An arginine stands out among the leucines of one helix in the target, a MerR family transcriptional regulator from Rhodococcus. The binder is a nanobody, numbered sequentially along its chain, as is the target. Every structure and binding outcome described here is computed, not measured.

Target sequence: MRVHHRVHPSAVCRIGQALRFYEQHGLINPARTSGGTRRYSDDDLLRLRRIAELIADGVNLTGIARVLDLEHLNMELASDNARLVEANSRLESDNARLRTD

Starting nanobody: QVQLQESGGGLVQAGGSLRLSCAASGSTSSIVLTDWDRQAPGKQRELVATILKSGQEMYADSVKGRFTISRDNAKNTVYLQMNSLKPEDTAVYYCNAFVRDSRGDFDDYWGQGTQVTVSS

Here is the predicted structure of the unmutated complex.
């Protein structure tokens, strides 16, 4: 019996057997050592922890893939938006310096 | 395979500090990351901070700049230094170890929790 979990029902799929499923569906892409052993980056480990949390919340594997894709896209869009806001600020400043009136 | 024991909770006035400890025993070399979570009465458990085996640290936005996670490998202990405490930090704080076993499976282990109460 496990010590208290964040909503970890016993029916949740064991991550180890699902690792091949995750890899097959692109949820994780660990590097390999020269001996063929999987090497998990820090990003891979954080992704696996997120998968474990979603399993504990009762999300099925297909839903997990969708959530992870959406979270990744959201982060990319937020980063792009931040870059565009900064670029616009610089251009507004440059235009103010170059005004012809 | 991994047992976790939290300590360091208590009652503190707003603006005060506490340091939580999570001592790990058993197959501690199998731990790939350690989390601190908290659960306030009537709320869902939330992630507070994470430290990876590499030493990379991550924090919830609500605690950035106030809380620091750290690890002493010689003592197999992860700490949460909590400064500038607010009443909304009142919760039971749990540590969690994410473990990769010898078969390549991942599982997690939880401590019993330690109560932190911040009075106004």
């Amino acid at each position: 019996m496990r010590v208290h979990h964040r909503v970890h029902p016993s029916a949740v799929c064991r991550i180890g057997q699902a690792l091949r499923f995750y890899e097959q569906h692109g949820l994780i892409n660990p590097a390999r050592t020269s001996g063929g052993t999987r090497r998990y980056s820090d990003d891979d480990l954080l992704r696996l922890r997120r998968i474990a949390e979603l399993i504990a919340d009762g999300v099925n594997l297909t839903g997990i893939a969708r959530v992870l894709d959406l979270e990744h896209l959201n982060m990319e869009l937020a980063s792009d938006n931040a870059r565009l806001v900064e670029a616009n600020s610089r251009l507004e400043s440059d235009n103010a310096r170059l005004r012809t009136d | 395979q991994v047992q976790l024991q939290e300590s360091g909770g208590g009652l503190v006035q707003a603006g005060g500090s506490l340091r939580l400890s999570c001592a790990a025993s058993g197959s501690t070399s199998s731990i790939v990351l350690t989390d601190w979570d908290r659960q306030a009465p009537g709320k869902q458990r939330e992630l507070v901070a994470t430290i990876l085996k590499s030493g990379q640290e991550m924090y919830a936005d609500s605690v950035k700049g106030r809380f620091t996670i750290s690890r002493d490998n010689a003592k197999n202990t992860v700490y949460l230094q909590m400064n500038s405490l607010k009443p909304e930090d009142t919760a039971v704080y749990y540590c969690n170890a994410f473990v990769r076993d010898s078969r390549g499976d991942f599982d997690d282990y939880w401590g019993q929790g330690t109560q932190v109460t911040v009075s106004s």

That arginine is the target's Arg49, which initially forms a salt bridge with the binder's Asp35. Each trial modifies the best design so far and is compared with it. Substitutions are always in the binder.

What does p.Asp107Ser do? This CDR3 aspartate has no steady contact with the target. The substitution is predicted to impair binding and is dropped. No reliable pose emerges, and the contacts do not explain why.

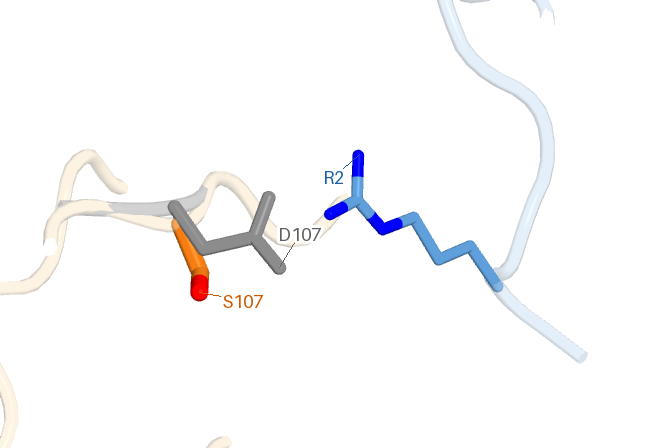
p.Asp107Ser overlaid on the earlier pose near target Arg2, with the old side chain gray, the new one orange and target residues blue. In every panel, a dashed line is a polar contact in that particular model; some don't hold up in repeat predictions, and the text doesn't count them.

How does p.Thr50Ile fare in CDR2? The threonine only grazes target Leu46. Binding is predicted to improve, and Ile50 is carried forward. The pose shifts and the isoleucine packs against Leu46, probably because a larger, wholly nonpolar side chain suits a leucine neighbor.

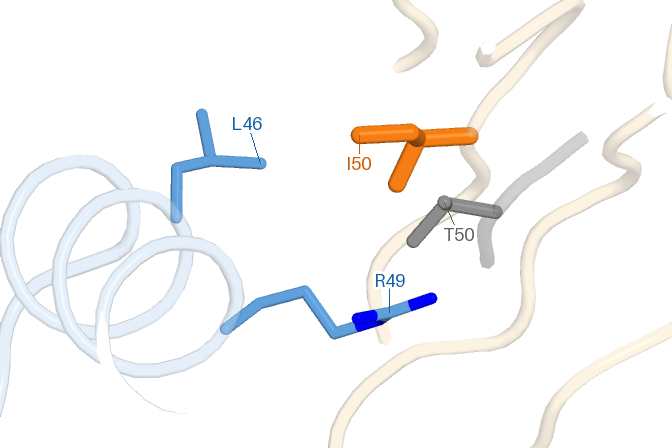
p.Thr50Ile with target Leu46 and Arg49.

What follows from p.Ser54His? This CDR2 serine hydrogen-bonds to target Asp42. The change is predicted to impair binding severely, so serine stays. The variant has no dependable pose; a bulky ring may be unable to bond where the short hydroxyl does.

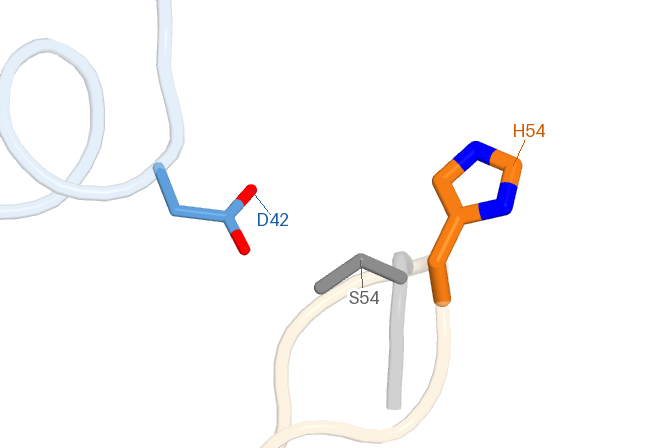
p.Ser54His overlaid on the earlier pose beside target Asp42.

What about p.Phe98Tyr + p.Arg100Tyr in CDR3? Phe98 rests against target Leu48, Arg49 and Ala52, and Arg100 against target Tyr40. Predicted binding is essentially unchanged, and the pair is not adopted. In a shifted pose, Tyr98 keeps only Arg49, while Tyr100 still lies on Tyr40, suggesting that this contact needs no positive charge.

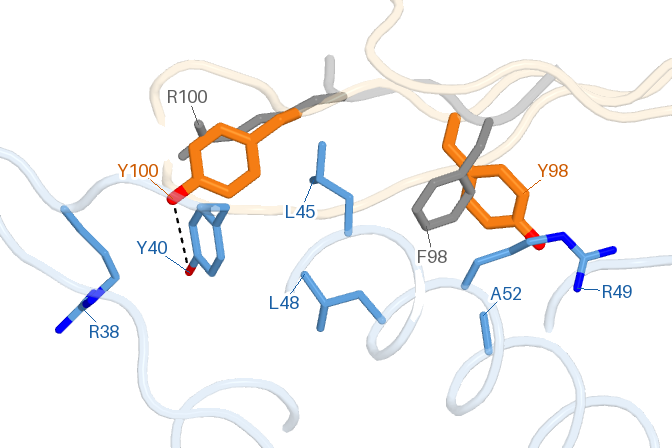
p.Phe98Tyr + p.Arg100Tyr with target Arg38, Tyr40, Leu45, Leu48, Arg49 and Ala52.

How does the design respond to p.Phe98Ile + p.Tyr109Lys? Phe98 touches target Leu48, Arg49 and Ala52, whereas Tyr109 has no stable partner. Together they are predicted to impair binding greatly and are discarded. No credible pose is found, and neither the branched isoleucine nor the added charge can be singled out as the cause.

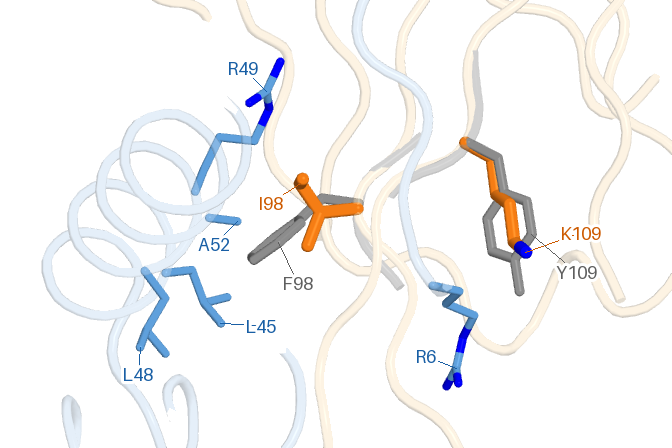
p.Phe98Ile + p.Tyr109Lys overlaid on the earlier pose near target Arg6, Leu45, Leu48, Arg49 and Ala52.

What happens with p.Phe106Arg? This CDR3 ring sits against target Tyr40, Leu45 and Leu48. Arginine is predicted to impair binding sharply and is rejected. The complex cannot be modelled with confidence, plausibly because burying a charge in this hydrophobic patch is costly.

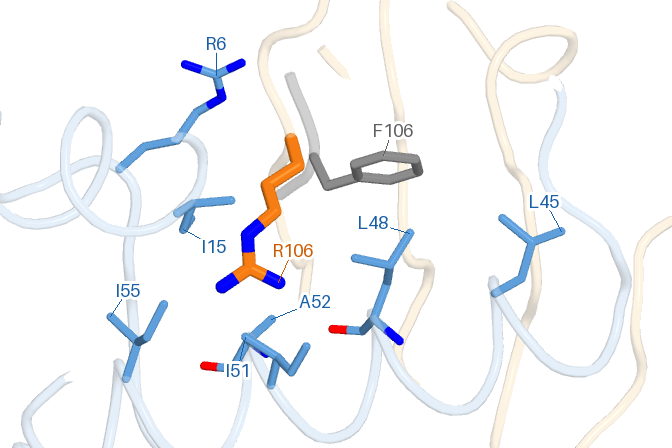
p.Phe106Arg overlaid on the earlier pose among target Arg6, Ile15, Leu45, Leu48, Ile51, Ala52 and Ile55.

And p.Phe106Tyr, which adds a hydroxyl to the ring touching target Tyr40, Leu45 and Leu48? It too is predicted to impair binding severely, and phenylalanine remains. The pose is uncertain; the hydroxyl may lack room or a hydrogen-bond partner.

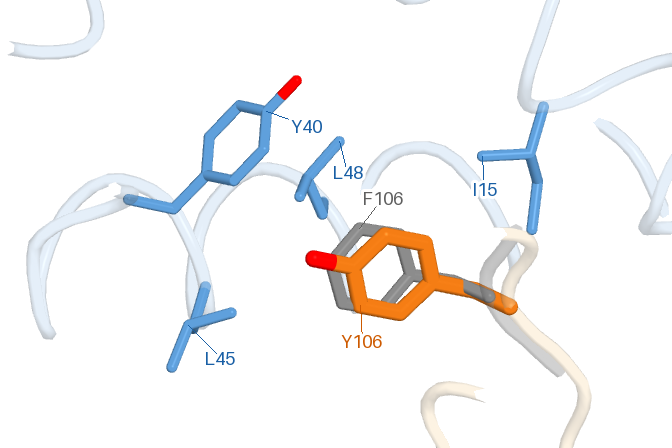
p.Phe106Tyr with target Ile15, Tyr40, Leu45 and Leu48.

What is the effect of p.Ser54Asn, at the serine bonded to target Asp42? The substitution is predicted to impair binding greatly and is set aside. No trustworthy pose results. Asparagine, like histidine, can donate a hydrogen bond, so size and geometry probably matter here as well as polarity.

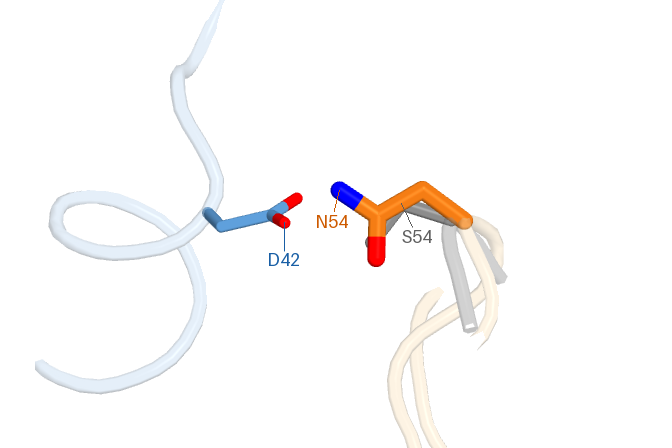
p.Ser54Asn overlaid on the earlier pose beside target Asp42.

What does p.Val32Ala change in CDR1? The valine leans on target Leu45. Binding is predicted to stay about level, and valine is retained. The pose shifts and binder Phe98 leaves target Ala52, but alanine still reaches Leu45, so a methyl group seems sufficient.

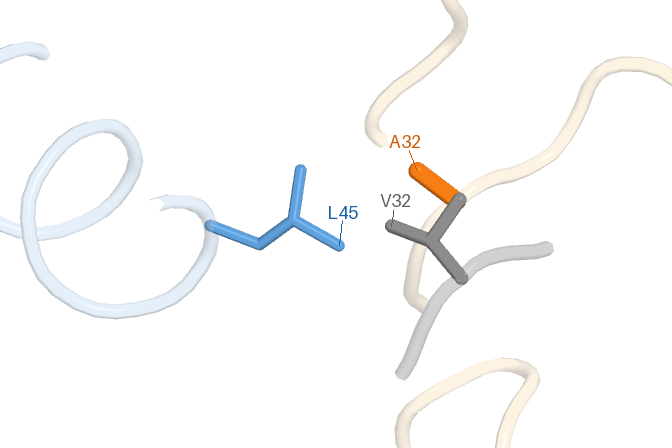
p.Val32Ala with target Leu45.

How does p.Asp107Tyr + p.Asp108Tyr fare? Asp107 lacks a steady contact, while Asp108 now forms a salt bridge with target Arg49. The pair is predicted to improve binding greatly, and both tyrosines are carried forward.

In the shifted pose, Tyr107 packs against target Val12 and Arg14 and hydrogen-bonds to that arginine. Tyr108 lies on target Arg49, Ala52 and Glu53, hydrogen-bonds to Arg49, and pairs its backbone with that of target Cys13. Binder Phe106 gains a backbone bond to target Ile15, Tyr109 meets target Val12, and Ile50 reaches target Arg49, although Phe98 leaves Ala52. CDR3 thus runs alongside a target strand. Backbone pairing and broad aromatic packing probably outweigh the lost salt bridge, but this trial cannot divide the credit between the tyrosines.

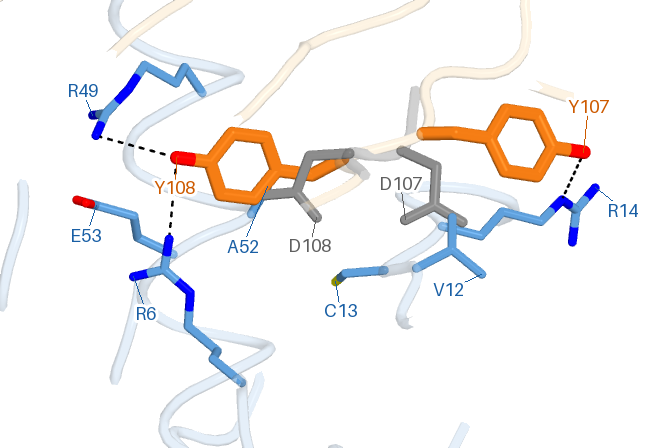
p.Asp107Tyr + p.Asp108Tyr, with the old binder overlaid on the new pose, near target Arg6, Val12, Cys13, Arg14, Arg49, Ala52 and Glu53.

What comes of p.Leu52Glu + p.Tyr107Asp? Leu52 in CDR2 touches target Asp42, Leu45 and Leu46, and Tyr107 engages target Val12 and Arg14. The combination is predicted to impair binding severely and is dropped. It yields no reliable pose. Glutamate could repel Asp42 and sit poorly among leucines, while aspartate gives up the ring's packing; either or both may be responsible.

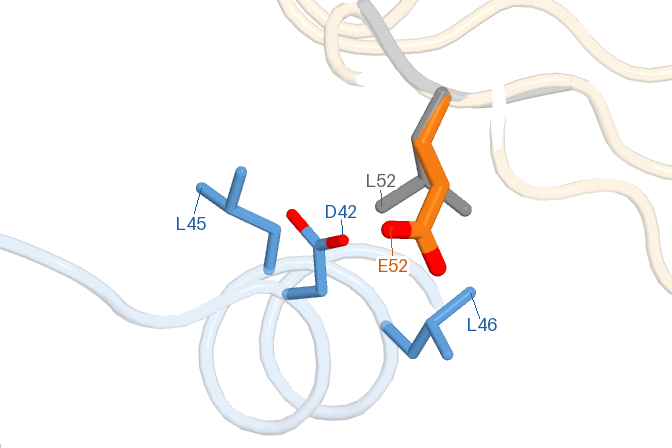
p.Leu52Glu overlaid on the earlier pose beside target Asp42, Leu45 and Leu46.

What does p.Phe98Leu do? The ring now contacts target Ile15, Leu48 and Arg49. Leucine is predicted to improve binding and joins the best design so far. It packs on target Leu45 instead, and binder Leu33 gains target Leu46, while Tyr108 loses its hydrogen bond to Arg49. A smaller side chain may let the helix settle more comfortably. Size need not be the whole story, since isoleucine fared badly, albeit with a second substitution in an earlier design.

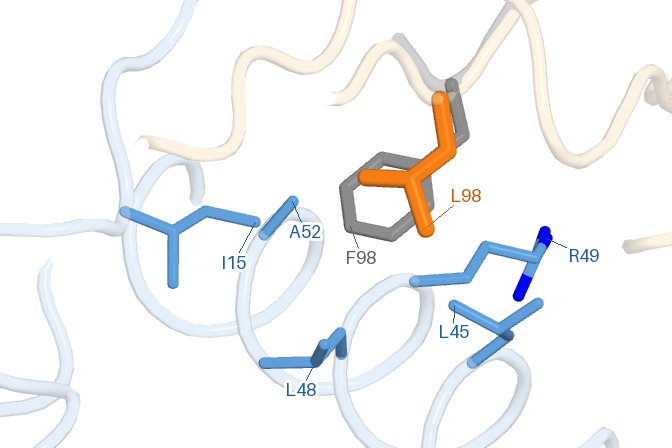
p.Phe98Leu with target Ile15, Leu45, Leu48, Arg49 and Ala52.

How about p.Tyr109Ile, where the tyrosine rests on target Val12? Predicted binding hardly moves, and tyrosine stays. Isoleucine merely brushes target Ala11, and the salt bridge to target Arg14 passes from binder Asp105 to Asp101. The ring's contact appears dispensable.

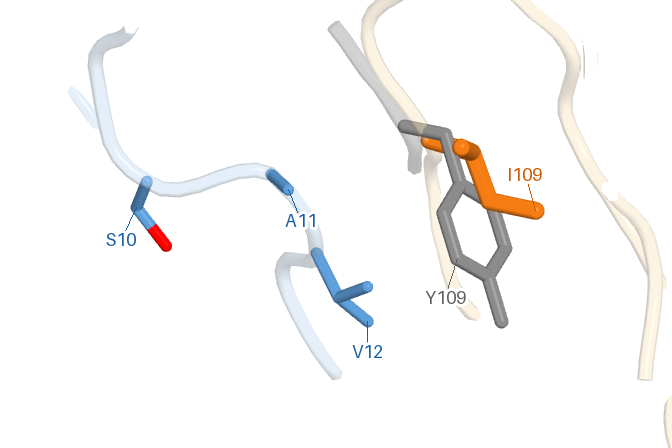
p.Tyr109Ile with target Ser10, Ala11 and Val12.

What does p.Val32Ala do in this newer setting, with valine still against target Leu45? Again binding is predicted to be about the same, and the change is not kept. Alanine preserves the contact, so the extra bulk of valine seems to add little.

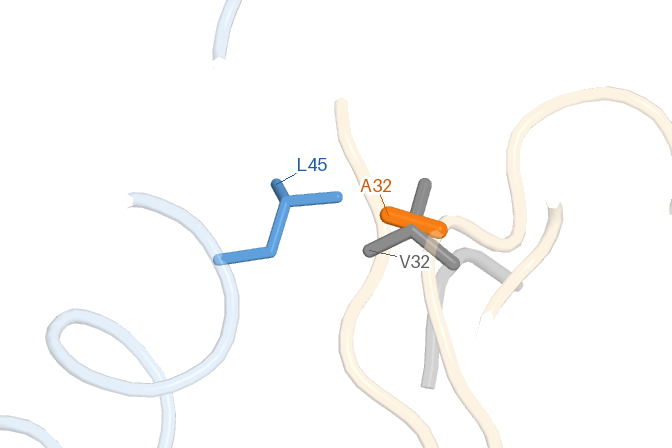
p.Val32Ala beside target Leu45.

And the combination p.Val32Ala + p.Tyr109Ile, at the residues touching target Leu45 and Val12 respectively? It is predicted to make no appreciable difference and is not adopted. Ala32 holds Leu45, Ile109 skims target Ala11 and Val12, and binder Asp101 again replaces Asp105 at target Arg14. The two positions seem as tolerant together as apart.

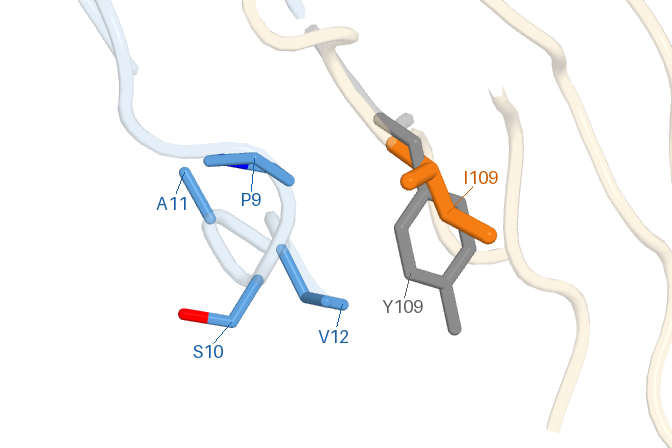
p.Tyr109Ile with target Pro9, Ser10, Ala11 and Val12.

What happens with p.Tyr108Asp, a return to the starting residue? Tyr108 pairs its backbone with target Cys13 and covers target Arg49 and Ala52. The reversal is predicted to impair binding greatly, so tyrosine remains. The binder takes a different pose, with Asp108 hydrogen-bonded to target Ser10. Tyr107 evidently cannot sustain the modelled arrangement without its aromatic neighbor.

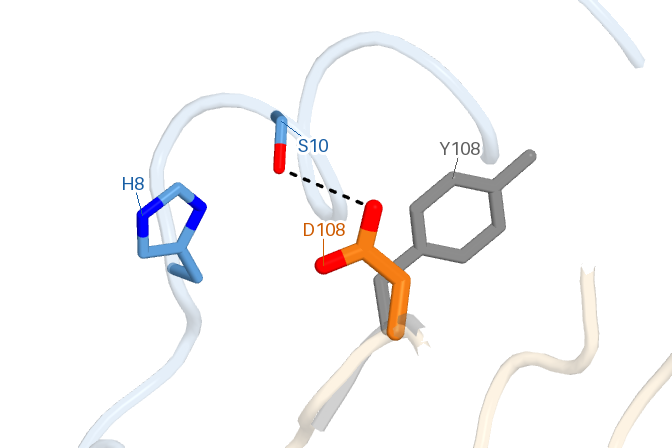
p.Tyr108Asp, with the old binder overlaid on the new pose, near target His8 and Ser10.

How does p.Phe106Arg fare at this stage? The phenylalanine now nestles among target Ile15, Leu19, Tyr40, Leu45 and Leu48, with a backbone bond to Ile15. Once more arginine is predicted to impair binding severely and is rejected. No convincing pose forms, consistent with a pocket that disfavors charge.

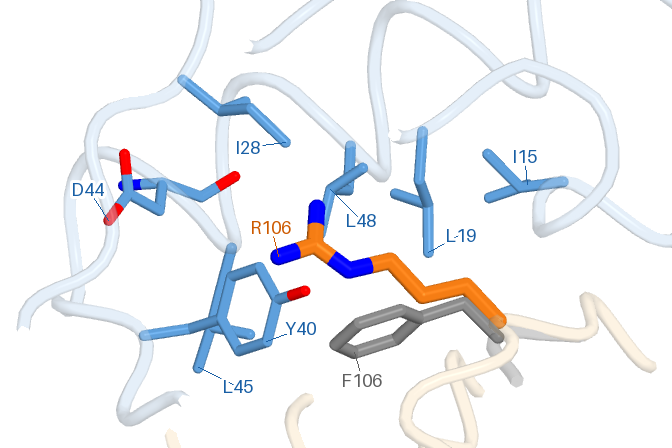
p.Phe106Arg overlaid on the earlier pose among target Ile15, Leu19, Ile28, Tyr40, Asp44, Leu45 and Leu48.

What about p.Tyr108Ser, at the residue linking target Cys13 with Arg49 and Ala52? Serine is predicted to impair binding, less drastically than aspartate, and is not kept. The backbone bond to Cys13 survives, but the ring's packing disappears. Binder Asp37 forms a salt bridge with Arg49, and Trp110 reaches Arg49 and target Pro9. Meanwhile binder Leu33, Leu47 and Leu98 lose target Leu46, Arg49 and Leu45, respectively. The ring therefore seems to contribute something that backbone pairing alone cannot.

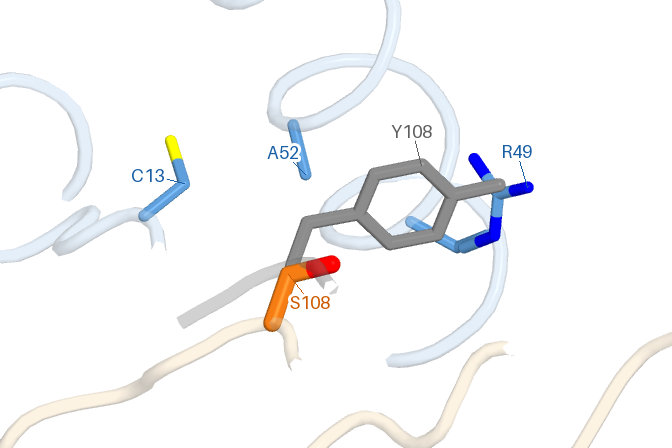
p.Tyr108Ser with target Cys13, Arg49 and Ala52.

What does p.Phe106Tyr do now, with the ring surrounded by target Ile15, Leu19, Tyr40, Leu45 and Leu48? It is predicted to impair binding, though less than before, and phenylalanine stays. Tyrosine keeps all those contacts and the backbone bond to Ile15, but binder Arg100 loses its packing on Tyr40 and its hydrogen bond to the backbone of target Arg38. Accommodating the hydroxyl may disturb the pocket's rim.

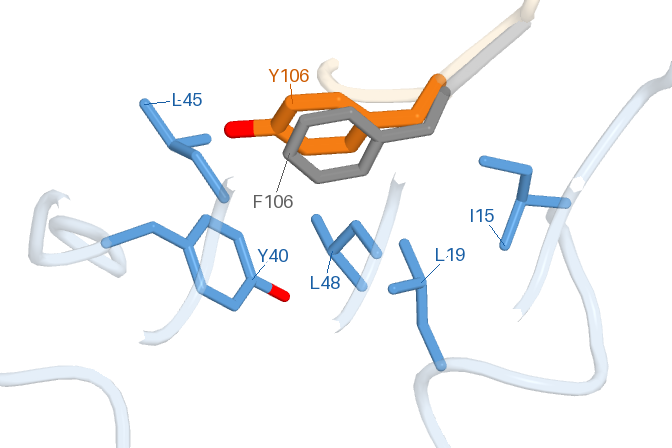
p.Phe106Tyr with target Ile15, Leu19, Tyr40, Leu45 and Leu48.

The best design overall carries p.Thr50Ile + p.Phe98Leu + p.Asp107Tyr + p.Asp108Tyr. These are predicted to improve binding greatly over the start, with moderate confidence in the modelled interface.

Final nanobody: QVQLQESGGGLVQAGGSLRLSCAASGSTSSIVLTDWDRQAPGKQRELVAIILKSGQEMYADSVKGRFTISRDNAKNTVYLQMNSLKPEDTAVYYCNALVRDSRGDFYYYWGQGTQVTVSS

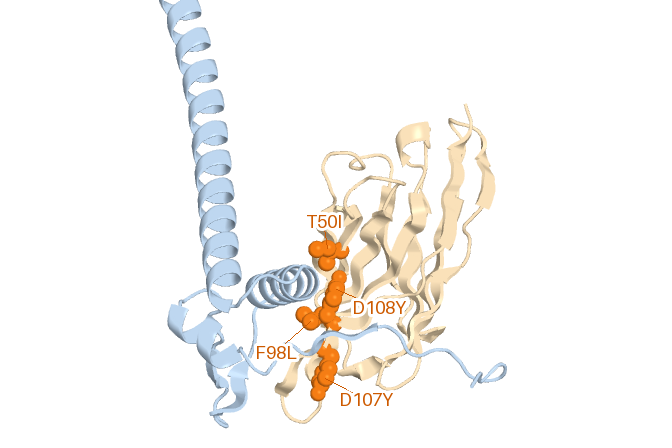
The final complex, with the target pale blue, the binder pale orange and side chains that differ from the start as orange spheres.

For this target, the predictions favor a binder that covers the leucine-rich helix while pairing CDR3 with the neighboring strand. Binder residues 106, 108 and 110 make backbone bonds to target Ile15, Cys13 and Ala11. Position 106 does best with phenylalanine in the hydrophobic pocket, and position 108 with tyrosine across target Arg49 and Ala52. Tyr107 covers target Val12 and Arg14, though its separate contribution is untested.

Along the helix, the predictions favor isoleucine at binder position 50 against target Leu46, leucine at 98 against target Leu45, and a small serine at 54 bonded to target Asp42. Binder Leu33 and Leu52 add nonpolar packing, and Asp35 keeps its salt bridge with Arg49. Binder positions 32 and 109 tolerate alanine and isoleucine, respectively. The changes to avoid are a charge or hydroxyl at 106, a small polar or acidic residue at 108, and larger polar side chains at 54.